Student: The target is a lipocalin-like domain-containing protein from a bacterial candidate phylum, with this sequence: MSKTGDWQGTWTIDYLTWTGDRNQGVVILDDERCLSGSDALYRYSGRYTVRDRTLLCDGVEMTPANGCRVTPWGEEASACQVVLWGRRAGAAIEGMMINPGNPHLRFRMTRQTS
The starting antibody Fv, given as heavy and light variable domains, is: VH: QVQLTESGPGLVAPSQSLSITCTVSGFSRKDNQDHWVRQPPGKGLEWLVVIGPSGKKDYNSALKSRLSISKDNSKSQVFLKMNSLQTDDTAMYYCARLSVLEYWGQGTTLTVSS VL: DIELTQSPATLSVTPGDSVSLSCRASQSVDILLHWYQQKSHESPRLLIKYAFLLYSGIPSRFSGSGSGTDFTLSINSVETEDFGMYFCQQTYSTPYTFGGGTKLEIK

The predicted pose of the binder on its target:
Amino acid sequence: MSKTGDWQGTWTIDYLTWTGDRNQGVVILDDERCLSGSDALYRYSGRYTVRDRTLLCDGVEMTPANGCRVTPWGEEASACQVVLWGRRAGAAIEGMMINPGNPHLRFRMTRQTS
Amino acid sequence: QVQLTESGPGLVAPSQSLSITCTVSGFSRKDNQDHWVRQPPGKGLEWLVVIGPSGKKDYNSALKSRLSISKDNSKSQVFLKMNSLQTDDTAMYYCARLSVLEYWGQGTTLTVSS
Amino acid sequence: DIELTQSPATLSVTPGDSVSLSCRASQSVDILLHWYQQKSHESPRLLIKYAFLLYSGIPSRFSGSGSGTDFTLSINSVETEDFGMYFCQQTYSTPYTFGGGTKLEIK
Repeated sequence: MSKTGDWQGTWTIDYLTWTGDRNQGVVILDDERCLSGSDALYRYSGRYTVRDRTLLCDGVEMTPANGCRVTPWGEEASACQVVLWGRRAGAAIEGMMINPGNPHLRFRMTRQTS
Repeated sequence: QVQLTESGPGLVAPSQSLSITCTVSGFSRKDNQDHWVRQPPGKGLEWLVVIGPSGKKDYNSALKSRLSISKDNSKSQVFLKMNSLQTDDTAMYYCARLSVLEYWGQGTTLTVSS
Repeated sequence: DIELTQSPATLSVTPGDSVSLSCRASQSVDILLHWYQQKSHESPRLLIKYAFLLYSGIPSRFSGSGSGTDFTLSINSVETEDFGMYFCQQTYSTPYTFGGGTKLEIK
């Protein structure tokens, strides 16, 4: 059977919203190049591409959950789309969460070993 | 099928105002970015303005004092207004949709001449 | 404003040749650089987003590379329908400027 890619698996994600809230969650990169996950305020859904040490997730949908009604930038919305791109070093990926017209937010993903 | 269609006045005298409408059909998403881009005859592309799903706007700084953008979601229309027209505003005007310009209209020609 | 400089201004080739088009940014735009093709009397169409991601429906002979300030669009074995104008655009910060374009023409 084919081995899974070095990128596949479960990752912890950590980022600050524009309003200063720290959000921590889980992101799963599967073997069909799909991204899924959640934190306390949002569910994530999208696809990912890797090239060299770069992760690119174009058009990740973030859906507010648990009573949240705003984007990470504080704008009222039922969902927003973001781009995640970052560079990997070992078990960590550091990069930016991008929503056009809004300031870029930094994120860090860390590989879970289990 | 997604279609963007621009409509405008065609010929306008200097110092007057431009109003152009972009009508979008075949699109089911609500969280869209809409842009205006122009192209003078035989020249390159100039990005003018964007409006996001929350109504947030950003303008080309060189033209900001003369531009306004608005939209009517119930009619699926995006509007561009430009004041104090001069002959060098003569161009093809395009509307385009999404954060990367994935969808383009056919364009509408504006000629500014006495 | 971030200036994008495309070179060469015109590239004359024979179908079957492989070519590379350059886009240089006046400051880093990370990978937020996109490529468009515009044929005569047509609207632009998206070819590549985020420096290297091939847009849906675009032939695999097109590819992109680069990050930061230096970007390249490559066409492996140019076909007759590829002749036209090519523009880069950055979406790192507003205004979302375009390059001046490269004309790809038949030799």
Residues are numbered sequentially along each chain. Every structure here is a computed model, and every verdict on binding comes from a predicted interface score, not a measurement. In the first round, the heavy chain takes R29Q and S54I, and the light chain takes D30Y and Y50H. What do the old residues touch, and how does the set fare?

Tutor: Heavy-chain R29 only grazes the target's Q81, while S54 rests against E75. Light-chain D30 sits against W85, and Y50 lies over L56, D58 and V83 with a hydrogen bond to D58. Together the four substitutions are predicted to be severely damaging, so the baseline stays as it is. The model finds no trustworthy pose, which leaves no new contacts to read and no way to single out a culprit. Histidine does lack tyrosine's phenol group, so the loss at position 50 may contribute.

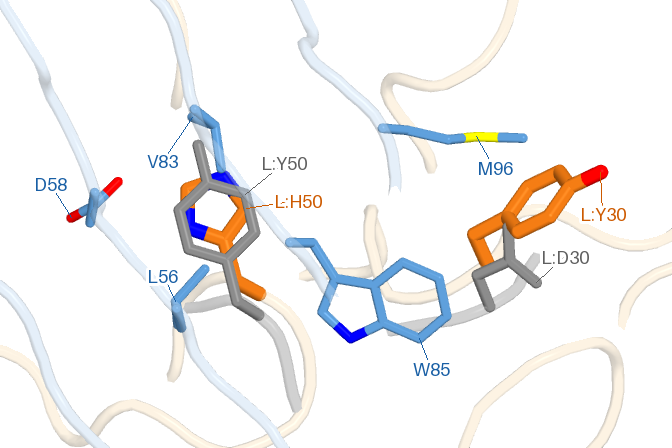
Light-chain Y50H and D30Y near the target's L56, D58, V83, W85 and M96, with old side chains in gray, new ones in orange and target residues in blue. In every panel, a dashed line is a polar contact in that particular model; the text counts only contacts that most of the models share.

Student: Next come two heavy-chain substitutions, D58Q and S99D. D58 makes no steady contact with the target, and S99 sits against P100. What happens?

Tutor: The pair is expected to enhance affinity, and both substitutions carry forward into a new baseline. Q58 now reaches the target's G101, while D99 keeps the contact with P100. A longer, uncharged side chain at position 58 may account for the added contact, but the two changes are not tested apart.

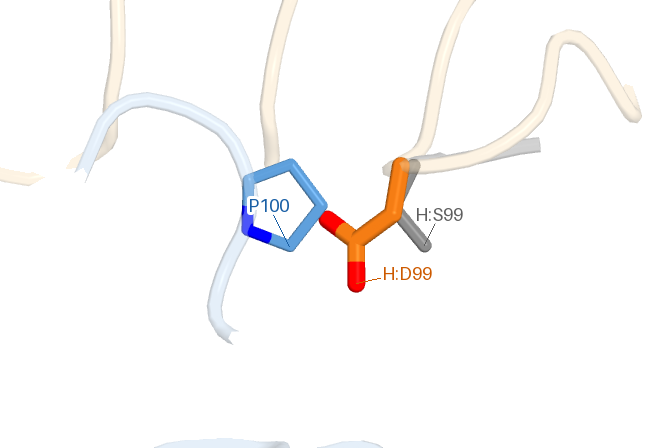
Heavy-chain S99D beside the target's P100.

Student: Now the light chain takes Y50I and F52K. Y50 still covers L56, D58 and V83, and F52 packs against R51, T54 and L56. Does the calculation favor the switch?

Tutor: It strongly disfavors it, and the baseline is kept. No reliable pose emerges, so the reason has to be inferred from what is removed. Both substitutions give up an aromatic ring over a partly greasy patch, and K52 would also bring a positive charge close to the target's R51. Either change could be responsible.

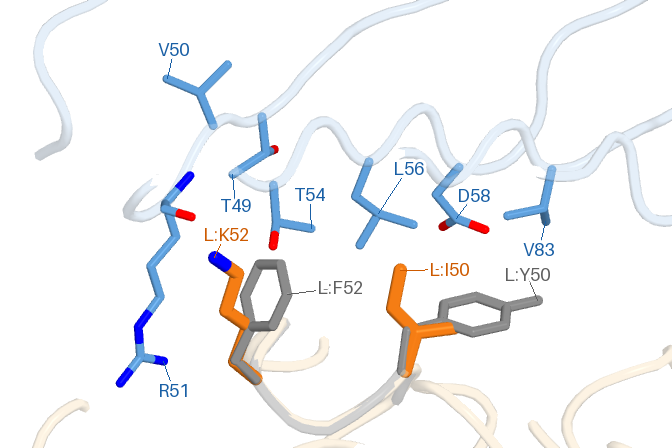
Light-chain Y50I and F52K laid onto the earlier design's pose, near the target's T49, V50, R51, T54, L56, D58 and V83.

Student: This round has four substitutions: heavy-chain R29Y and D99K, with light-chain Y92N and Y96F. What are the old residues doing?

Tutor: R29 has no steady contact, D99 touches P100, Y92 packs on H104, and the side chain of Y96 hydrogen-bonds to the backbone of G101. With all four replaced, predicted affinity falls steeply, and the baseline holds. Some contacts actually improve: N92 hydrogen-bonds to H104, and the unchanged light-chain Y50 gains a bond to D58. K99 stays on P100, and Y29 finds nothing steady. F96, however, loses its link to G101, as expected of a ring without a hydroxyl. That loss is a plausible contributor, though not a proven one.

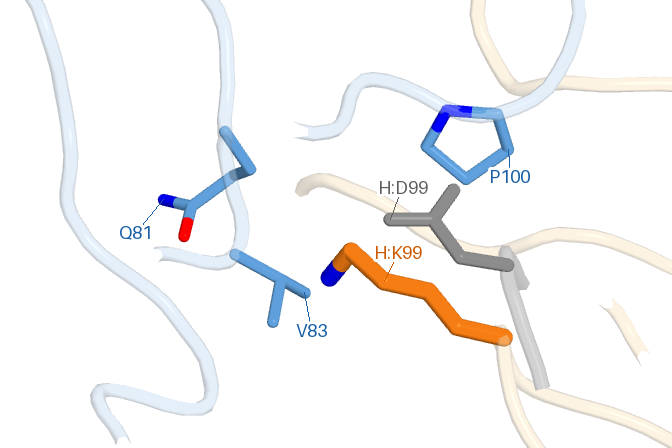
Heavy-chain D99K near the target's Q81, V83 and P100.

Student: What about heavy-chain D99A together with light-chain D30G, L53F and T91S? D99 touches P100, D30 packs on W85, L53 lies against L56 and D58, and T91 has no steady contact.

Tutor: The combination is expected to reduce affinity, plainly but less drastically than the previous set, so it is not adopted. A99 still meets P100, but G30 hardly reaches W85. F53 keeps L56 and picks up T49 while letting go of D58, and S91 remains uninvolved. Having no side chain, glycine probably weakens the W85 contact, but the set cannot show how much that matters.

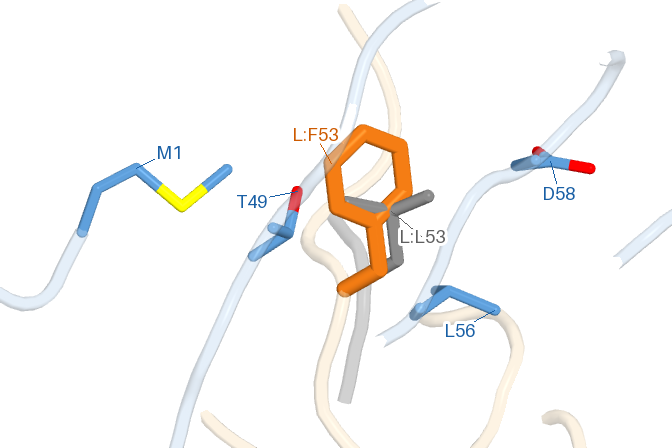
Light-chain L53F near the target's M1, T49, L56 and D58.

Student: Here is a single substitution, heavy-chain L98R. L98 has no steady contact with the target. Does arginine change that?

Tutor: Not in this setting. The substitution is predicted to be harmless, with affinity about level, and the baseline is left unchanged. R98 has no steady partner either, which fits the flat result.

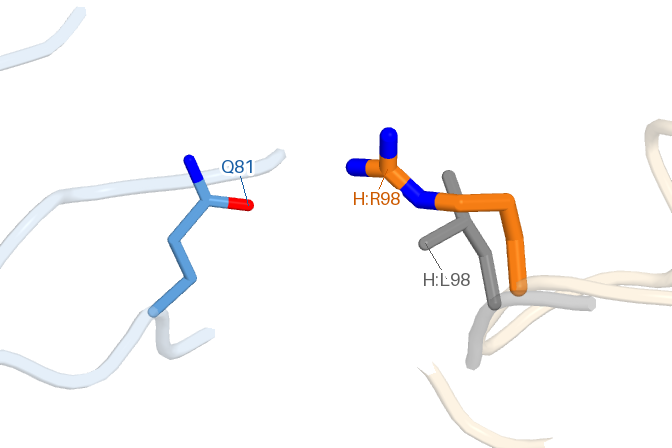
Heavy-chain L98R near the target's Q81.

Student: Then heavy-chain D31N, P53V and Q58K are combined with light-chain D30G. D31 brushes C80 and Q81, P53 touches nothing steadily, Q58 packs on G101, and D30 packs on W85.

Tutor: As a group they are predicted to be tolerated, with no clear gain or loss, and none is carried forward. N31 settles more firmly on Q81, and K58 keeps G101. Against that, G30 only skims W85, and the unchanged heavy-chain K56 drops its hydrogen bond to the backbone of G101. V53 stays out of contact. Gains and losses may simply offset each other.

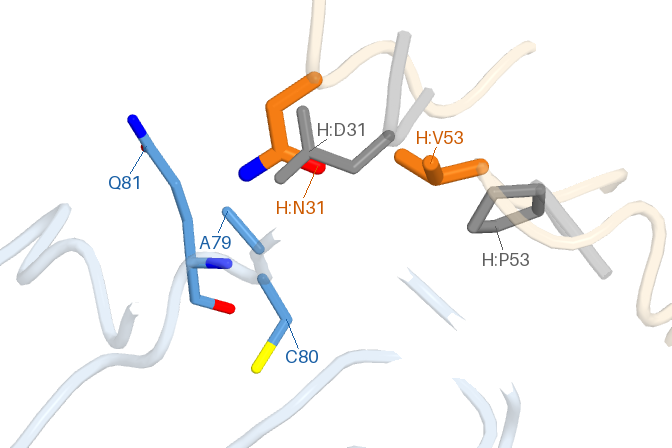
Heavy-chain D31N and P53V near the target's A79, C80 and Q81.

Student: Heavy-chain G52R is tried alone. G52 has no steady contact with the target. What does arginine do there?

Tutor: Predicted affinity rises, and R52 joins the baseline. The new side chain packs on P100 and G101, although K56 loses its hydrogen bond to N102. Glycine offers no side chain, so a long one probably helps by filling space beside the P100 loop. Because nothing else changes, this gain belongs to G52R.

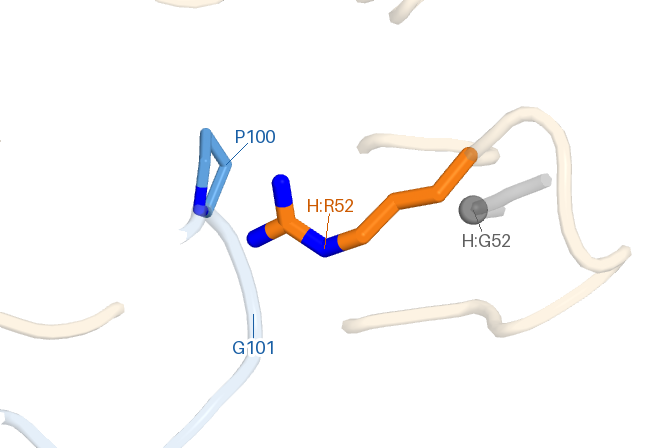
Heavy-chain G52R near the target's P100 and G101.

Student: In the new baseline, heavy-chain D31 has no steady contact. What if D31N is made by itself?

Tutor: The calculation disfavors it, and D31 is retained. N31 has no steady contact either, so the contacts do not explain the drop.

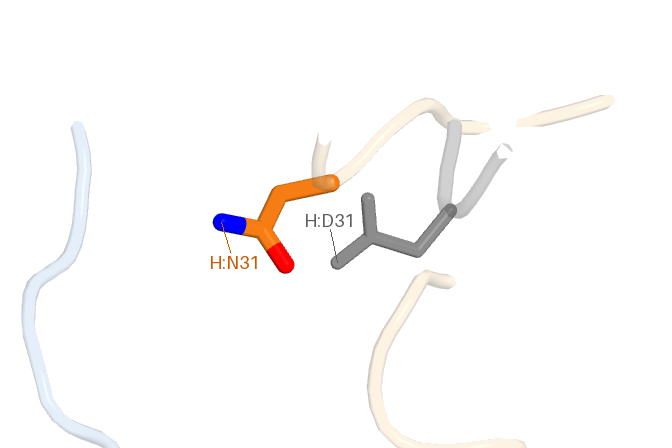
Heavy-chain D31N, with no target residue close enough to be drawn.

Student: Now four heavy-chain substitutions arrive together: D31N, Q33V, K56G and L98R. D31 and L98 lack steady contacts, Q33 only skims P100, and K56 hydrogen-bonds to the backbone of G101.

Tutor: The combination is predicted to be advantageous, and all four enter the baseline. N31 now rests on A79, V33 packs on P100, and R98 hydrogen-bonds to Q81, while G56 merely grazes E75. Around them, R52 forms a salt bridge with E75 and a hydrogen bond to the backbone of P100, and S54 also bonds to E75. The costs are R52's packing on G101 and light-chain F52's contact with T54. Opposite charges suit R52 and E75, so the shift in R52's contacts is a likely part of the gain. D31N and L98R did not help alone in earlier baselines, so their value seems to depend on context, and no single change earns the credit.

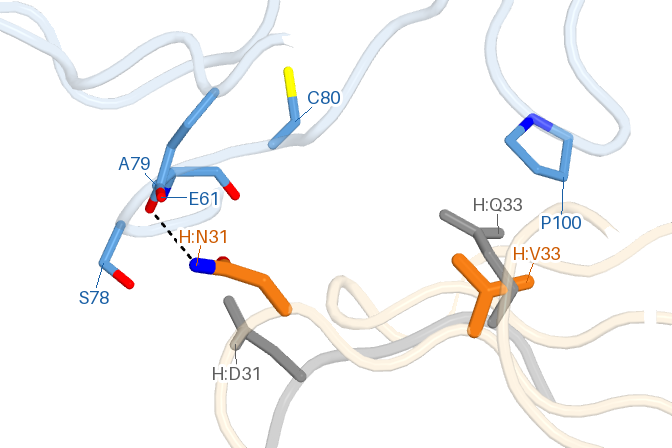
Heavy-chain D31N and Q33V, with the old binder laid onto the new pose, near the target's E61, S78, A79, C80 and P100.

Student: Light-chain K49 forms a salt bridge with the target's D58. How does K49Y do on its own?

Tutor: It is expected to reduce affinity, so K49 stays. Y49 barely meets D58, and the neighborhood loosens too: Y50 leaves D58, F52 leaves L56, and the backbone of G64 gives up its hydrogen bond to R51. Tyrosine has no positive charge to pair with the acidic D58, which is the likeliest reason.

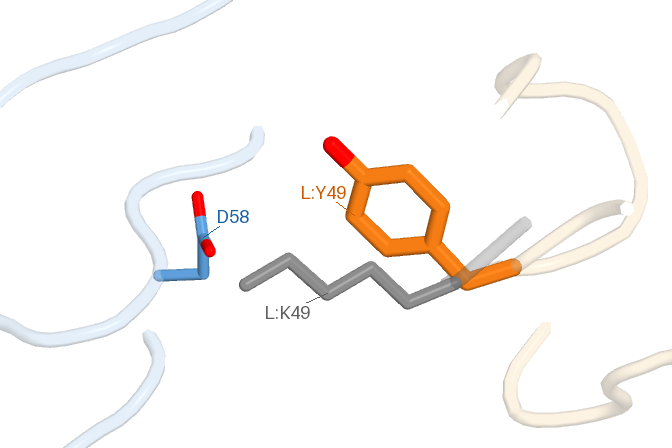
Light-chain K49Y near the target's D58.

Student: The next set is heavy-chain V50F and D99Y with light-chain I31T and Y96R. V50 and D99 both pack on P100, I31 packs on W85, and Y96 hydrogen-bonds to the backbone of G101.

Tutor: Together they are predicted to be highly harmful, and the baseline is unchanged. No dependable pose results. Two larger side chains crowding around P100 could be one problem, and the loss of tyrosine at light-chain position 96 another, but the round cannot separate them.

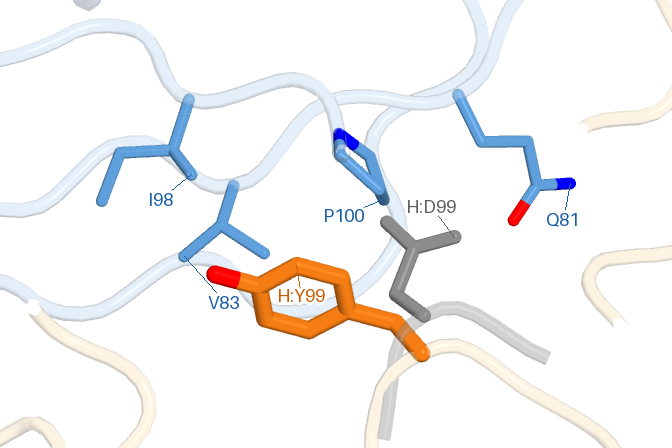
Heavy-chain D99Y near the target's Q81, V83, I98 and P100.

Student: What about heavy-chain G56R and R98L with light-chain D30W and Y50R? G56 grazes E75, R98 hydrogen-bonds to Q81, D30 packs on W85, and Y50 covers L56, D58 and V83.

Tutor: Predicted affinity drops sharply, and none of the four is kept. Again the model gives no pose worth interpreting. Leucine cannot replace R98's hydrogen bond, and arginine at position 50 lacks tyrosine's ring. Both are possible causes, and neither is isolated.

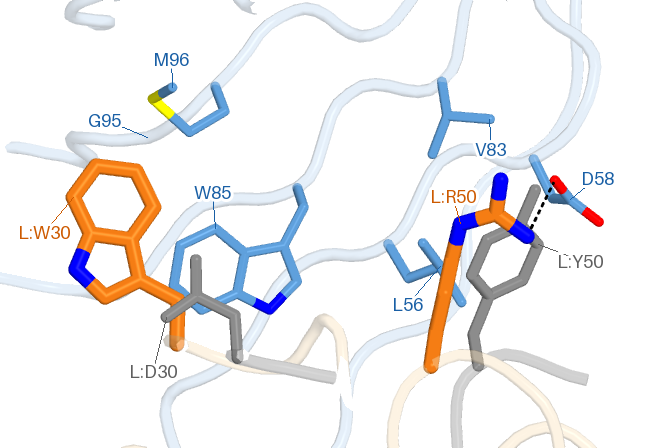
Light-chain Y50R and D30W near the target's L56, D58, V83, W85, G95 and M96.

Student: Heavy-chain S54 packs on E75 and hydrogen-bonds to it. Is S54Y alone any different?

Tutor: It is predicted to be tolerated, with affinity essentially level, so S54 remains in the baseline. Y54 exchanges E75 for packing on A77 and a hydrogen bond to S78, while R98 loses its bond to Q81. The larger side chain seems to find replacement contacts without a net advantage.

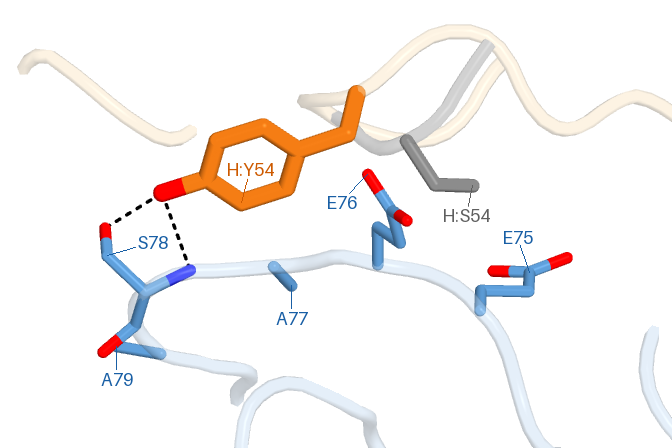
Heavy-chain S54Y near the target's E75, E76, A77, S78 and A79.

Student: Now heavy-chain V33D, R98G and D99A are paired with light-chain L32E. V33 and D99 pack on P100, R98 hydrogen-bonds to Q81, and L32 packs on I98.

Tutor: The set is heavily disfavored by the calculation, and the baseline stands. D33 and G98 have no steady contact, and A99 scarcely touches P100. S54 also lets go of E75, and light-chain Y92 loses its backbone hydrogen bond to H104. E32 does keep I98 and adds a hydrogen bond to H104, and L53 gains D58. Those additions probably cannot repay the contacts lost by the heavy chain.

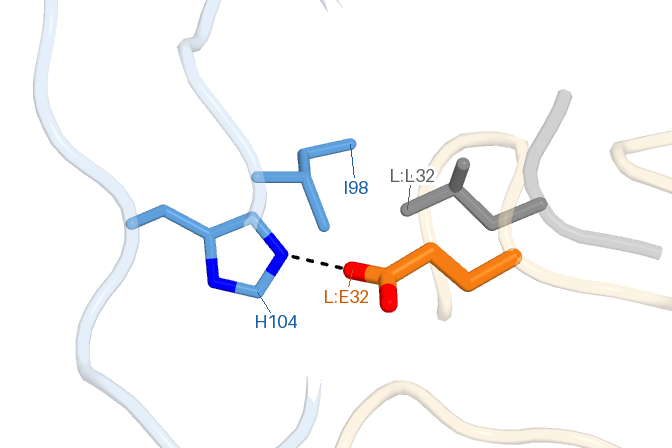
Light-chain L32E near the target's I98 and H104.

Student: Four light-chain substitutions follow: I31R, F52L, Y92S and Y96K. I31 packs on W85, F52 on R51 and L56, and Y92 on H104, which its backbone also hydrogen-bonds. Y96 bonds to the backbone of G101.

Tutor: Predicted affinity falls by a large margin, and the baseline is retained. There is no confident arrangement to inspect. Three aromatic residues disappear at once, so a broad loss of packing is a reasonable inference, with no way to rank the four.

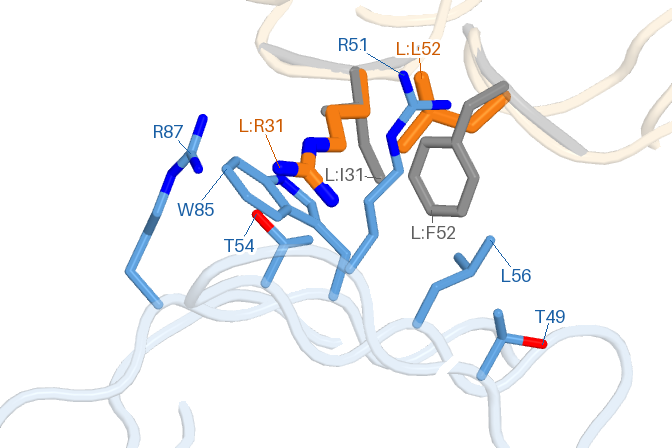
Light-chain I31R and F52L laid onto the earlier design's pose, near the target's T49, R51, T54, L56, W85 and R87.

Student: What do heavy-chain N31D, R52F and R98G do, together with light-chain D30G? N31 packs on A79, and R98 hydrogen-bonds to Q81. R52 has its salt bridge with E75, its bond to the backbone of P100, and packing on N102. D30 sits on W85.

Tutor: They are expected to reduce affinity greatly, and the baseline is unaltered. The pose is too uncertain to interpret. Phenylalanine has no charge to pair with E75, so R52F is a natural suspect, but R98G also removes a hydrogen-bonding side chain.

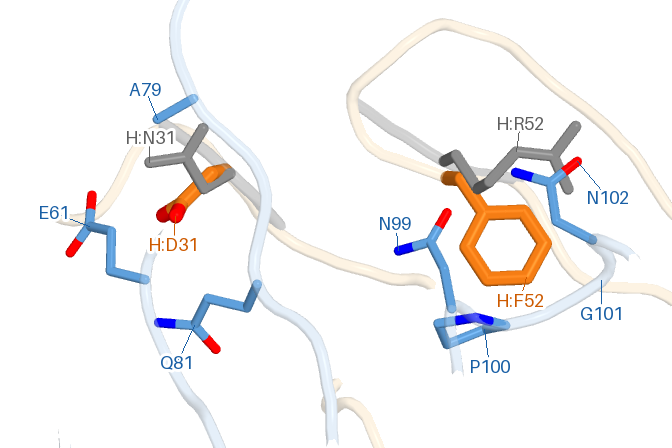
Heavy-chain R52F and N31D laid onto the earlier design's pose, near the target's E61, A79, Q81, N99, P100, G101 and N102.

Student: And light-chain L53I with Y96A? L53 packs on L56, and Y96 hydrogen-bonds to the backbone of G101.

Tutor: The pair is predicted to be very damaging, and neither is adopted. No reliable pose is available. Alanine cannot make the hydrogen bond that Y96 makes, whereas leucine to isoleucine is a modest change in shape. Y96A therefore looks the likelier cause, though the two are never separated.

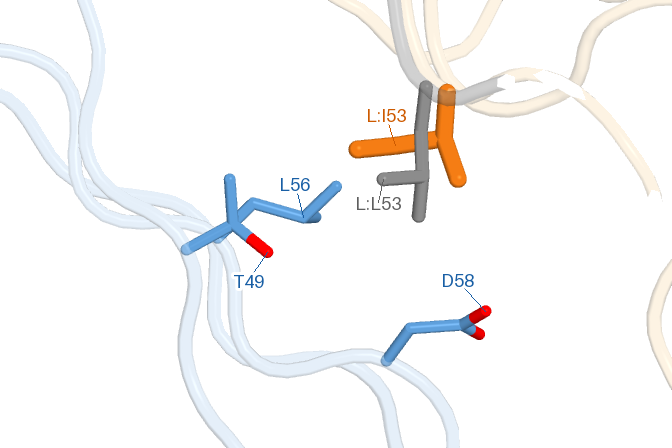
Light-chain L53I near the target's T49, L56 and D58.

Student: Which design is the overall best, then?

Tutor: It is the baseline set by the round that joined D31N, Q33V, K56G and L98R. It also carries D58Q, S99D and G52R, all in the heavy chain, and its light chain matches the start. Its predicted affinity is far higher than the starting design's, and its modelled interface is confident. The full sequence is: VH: QVQLTESGPGLVAPSQSLSITCTVSGFSRKNNVDHWVRQPPGKGLEWLVVIRPSGGKQYNSALKSRLSISKDNSKSQVFLKMNSLQTDDTAMYYCARRDVLEYWGQGTTLTVSS VL: DIELTQSPATLSVTPGDSVSLSCRASQSVDILLHWYQQKSHESPRLLIKYAFLLYSGIPSRFSGSGSGTDFTLSINSVETEDFGMYFCQQTYSTPYTFGGGTKLEIK

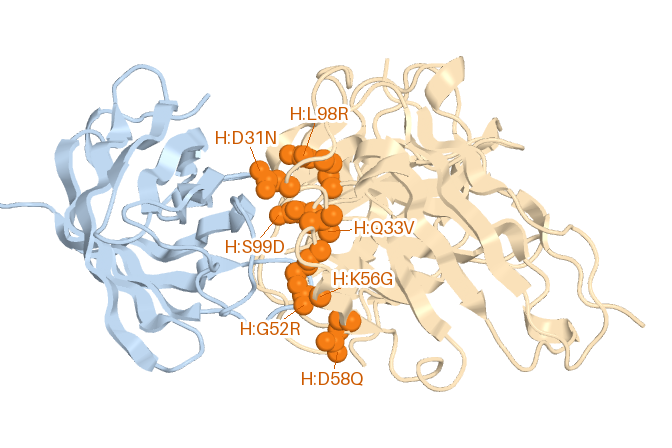
The whole final complex, with the target in pale blue, the binder in pale orange and the side chains that differ from the start as orange spheres.

Student: What does this target want from a binder?

Tutor: The predictions favor a light chain that keeps its aromatic and greasy surface. Y50 and F52 cover the strand residues around L56, L53 adds to that patch, and I31 and L32 meet W85 and I98. Every set that alters one of these is disfavored, though always alongside other changes. Y96 should stay tyrosine for its bond to G101: phenylalanine, arginine, lysine and alanine all appear only in strongly disfavored sets. K49 has clearer support, since its loss alone is harmful, so a positive charge facing D58 is worth keeping. Light-chain D30 is less certain, because glycine there appears in one tolerated set as well as in disfavored ones.

On the heavy chain, a long, positively charged residue at position 52 is the best-supported gain, reaching the P100 loop and, in the final design, E75. A small greasy residue at 33 suits P100, and a hydrogen-bonding one at 98 can reach Q81, but both depend on their surroundings. Position 54 accepts serine or tyrosine about equally. Asparagine at 31 hurts alone in one baseline yet belongs to the best combination, so it is best judged in context.

What to avoid, on these predictions, is stripping aromatics from the light chain, removing the charges that face D58 and E75, or changing several contact residues at once. That last habit also hides which change matters. Whether any of these designs truly binds remains unknown.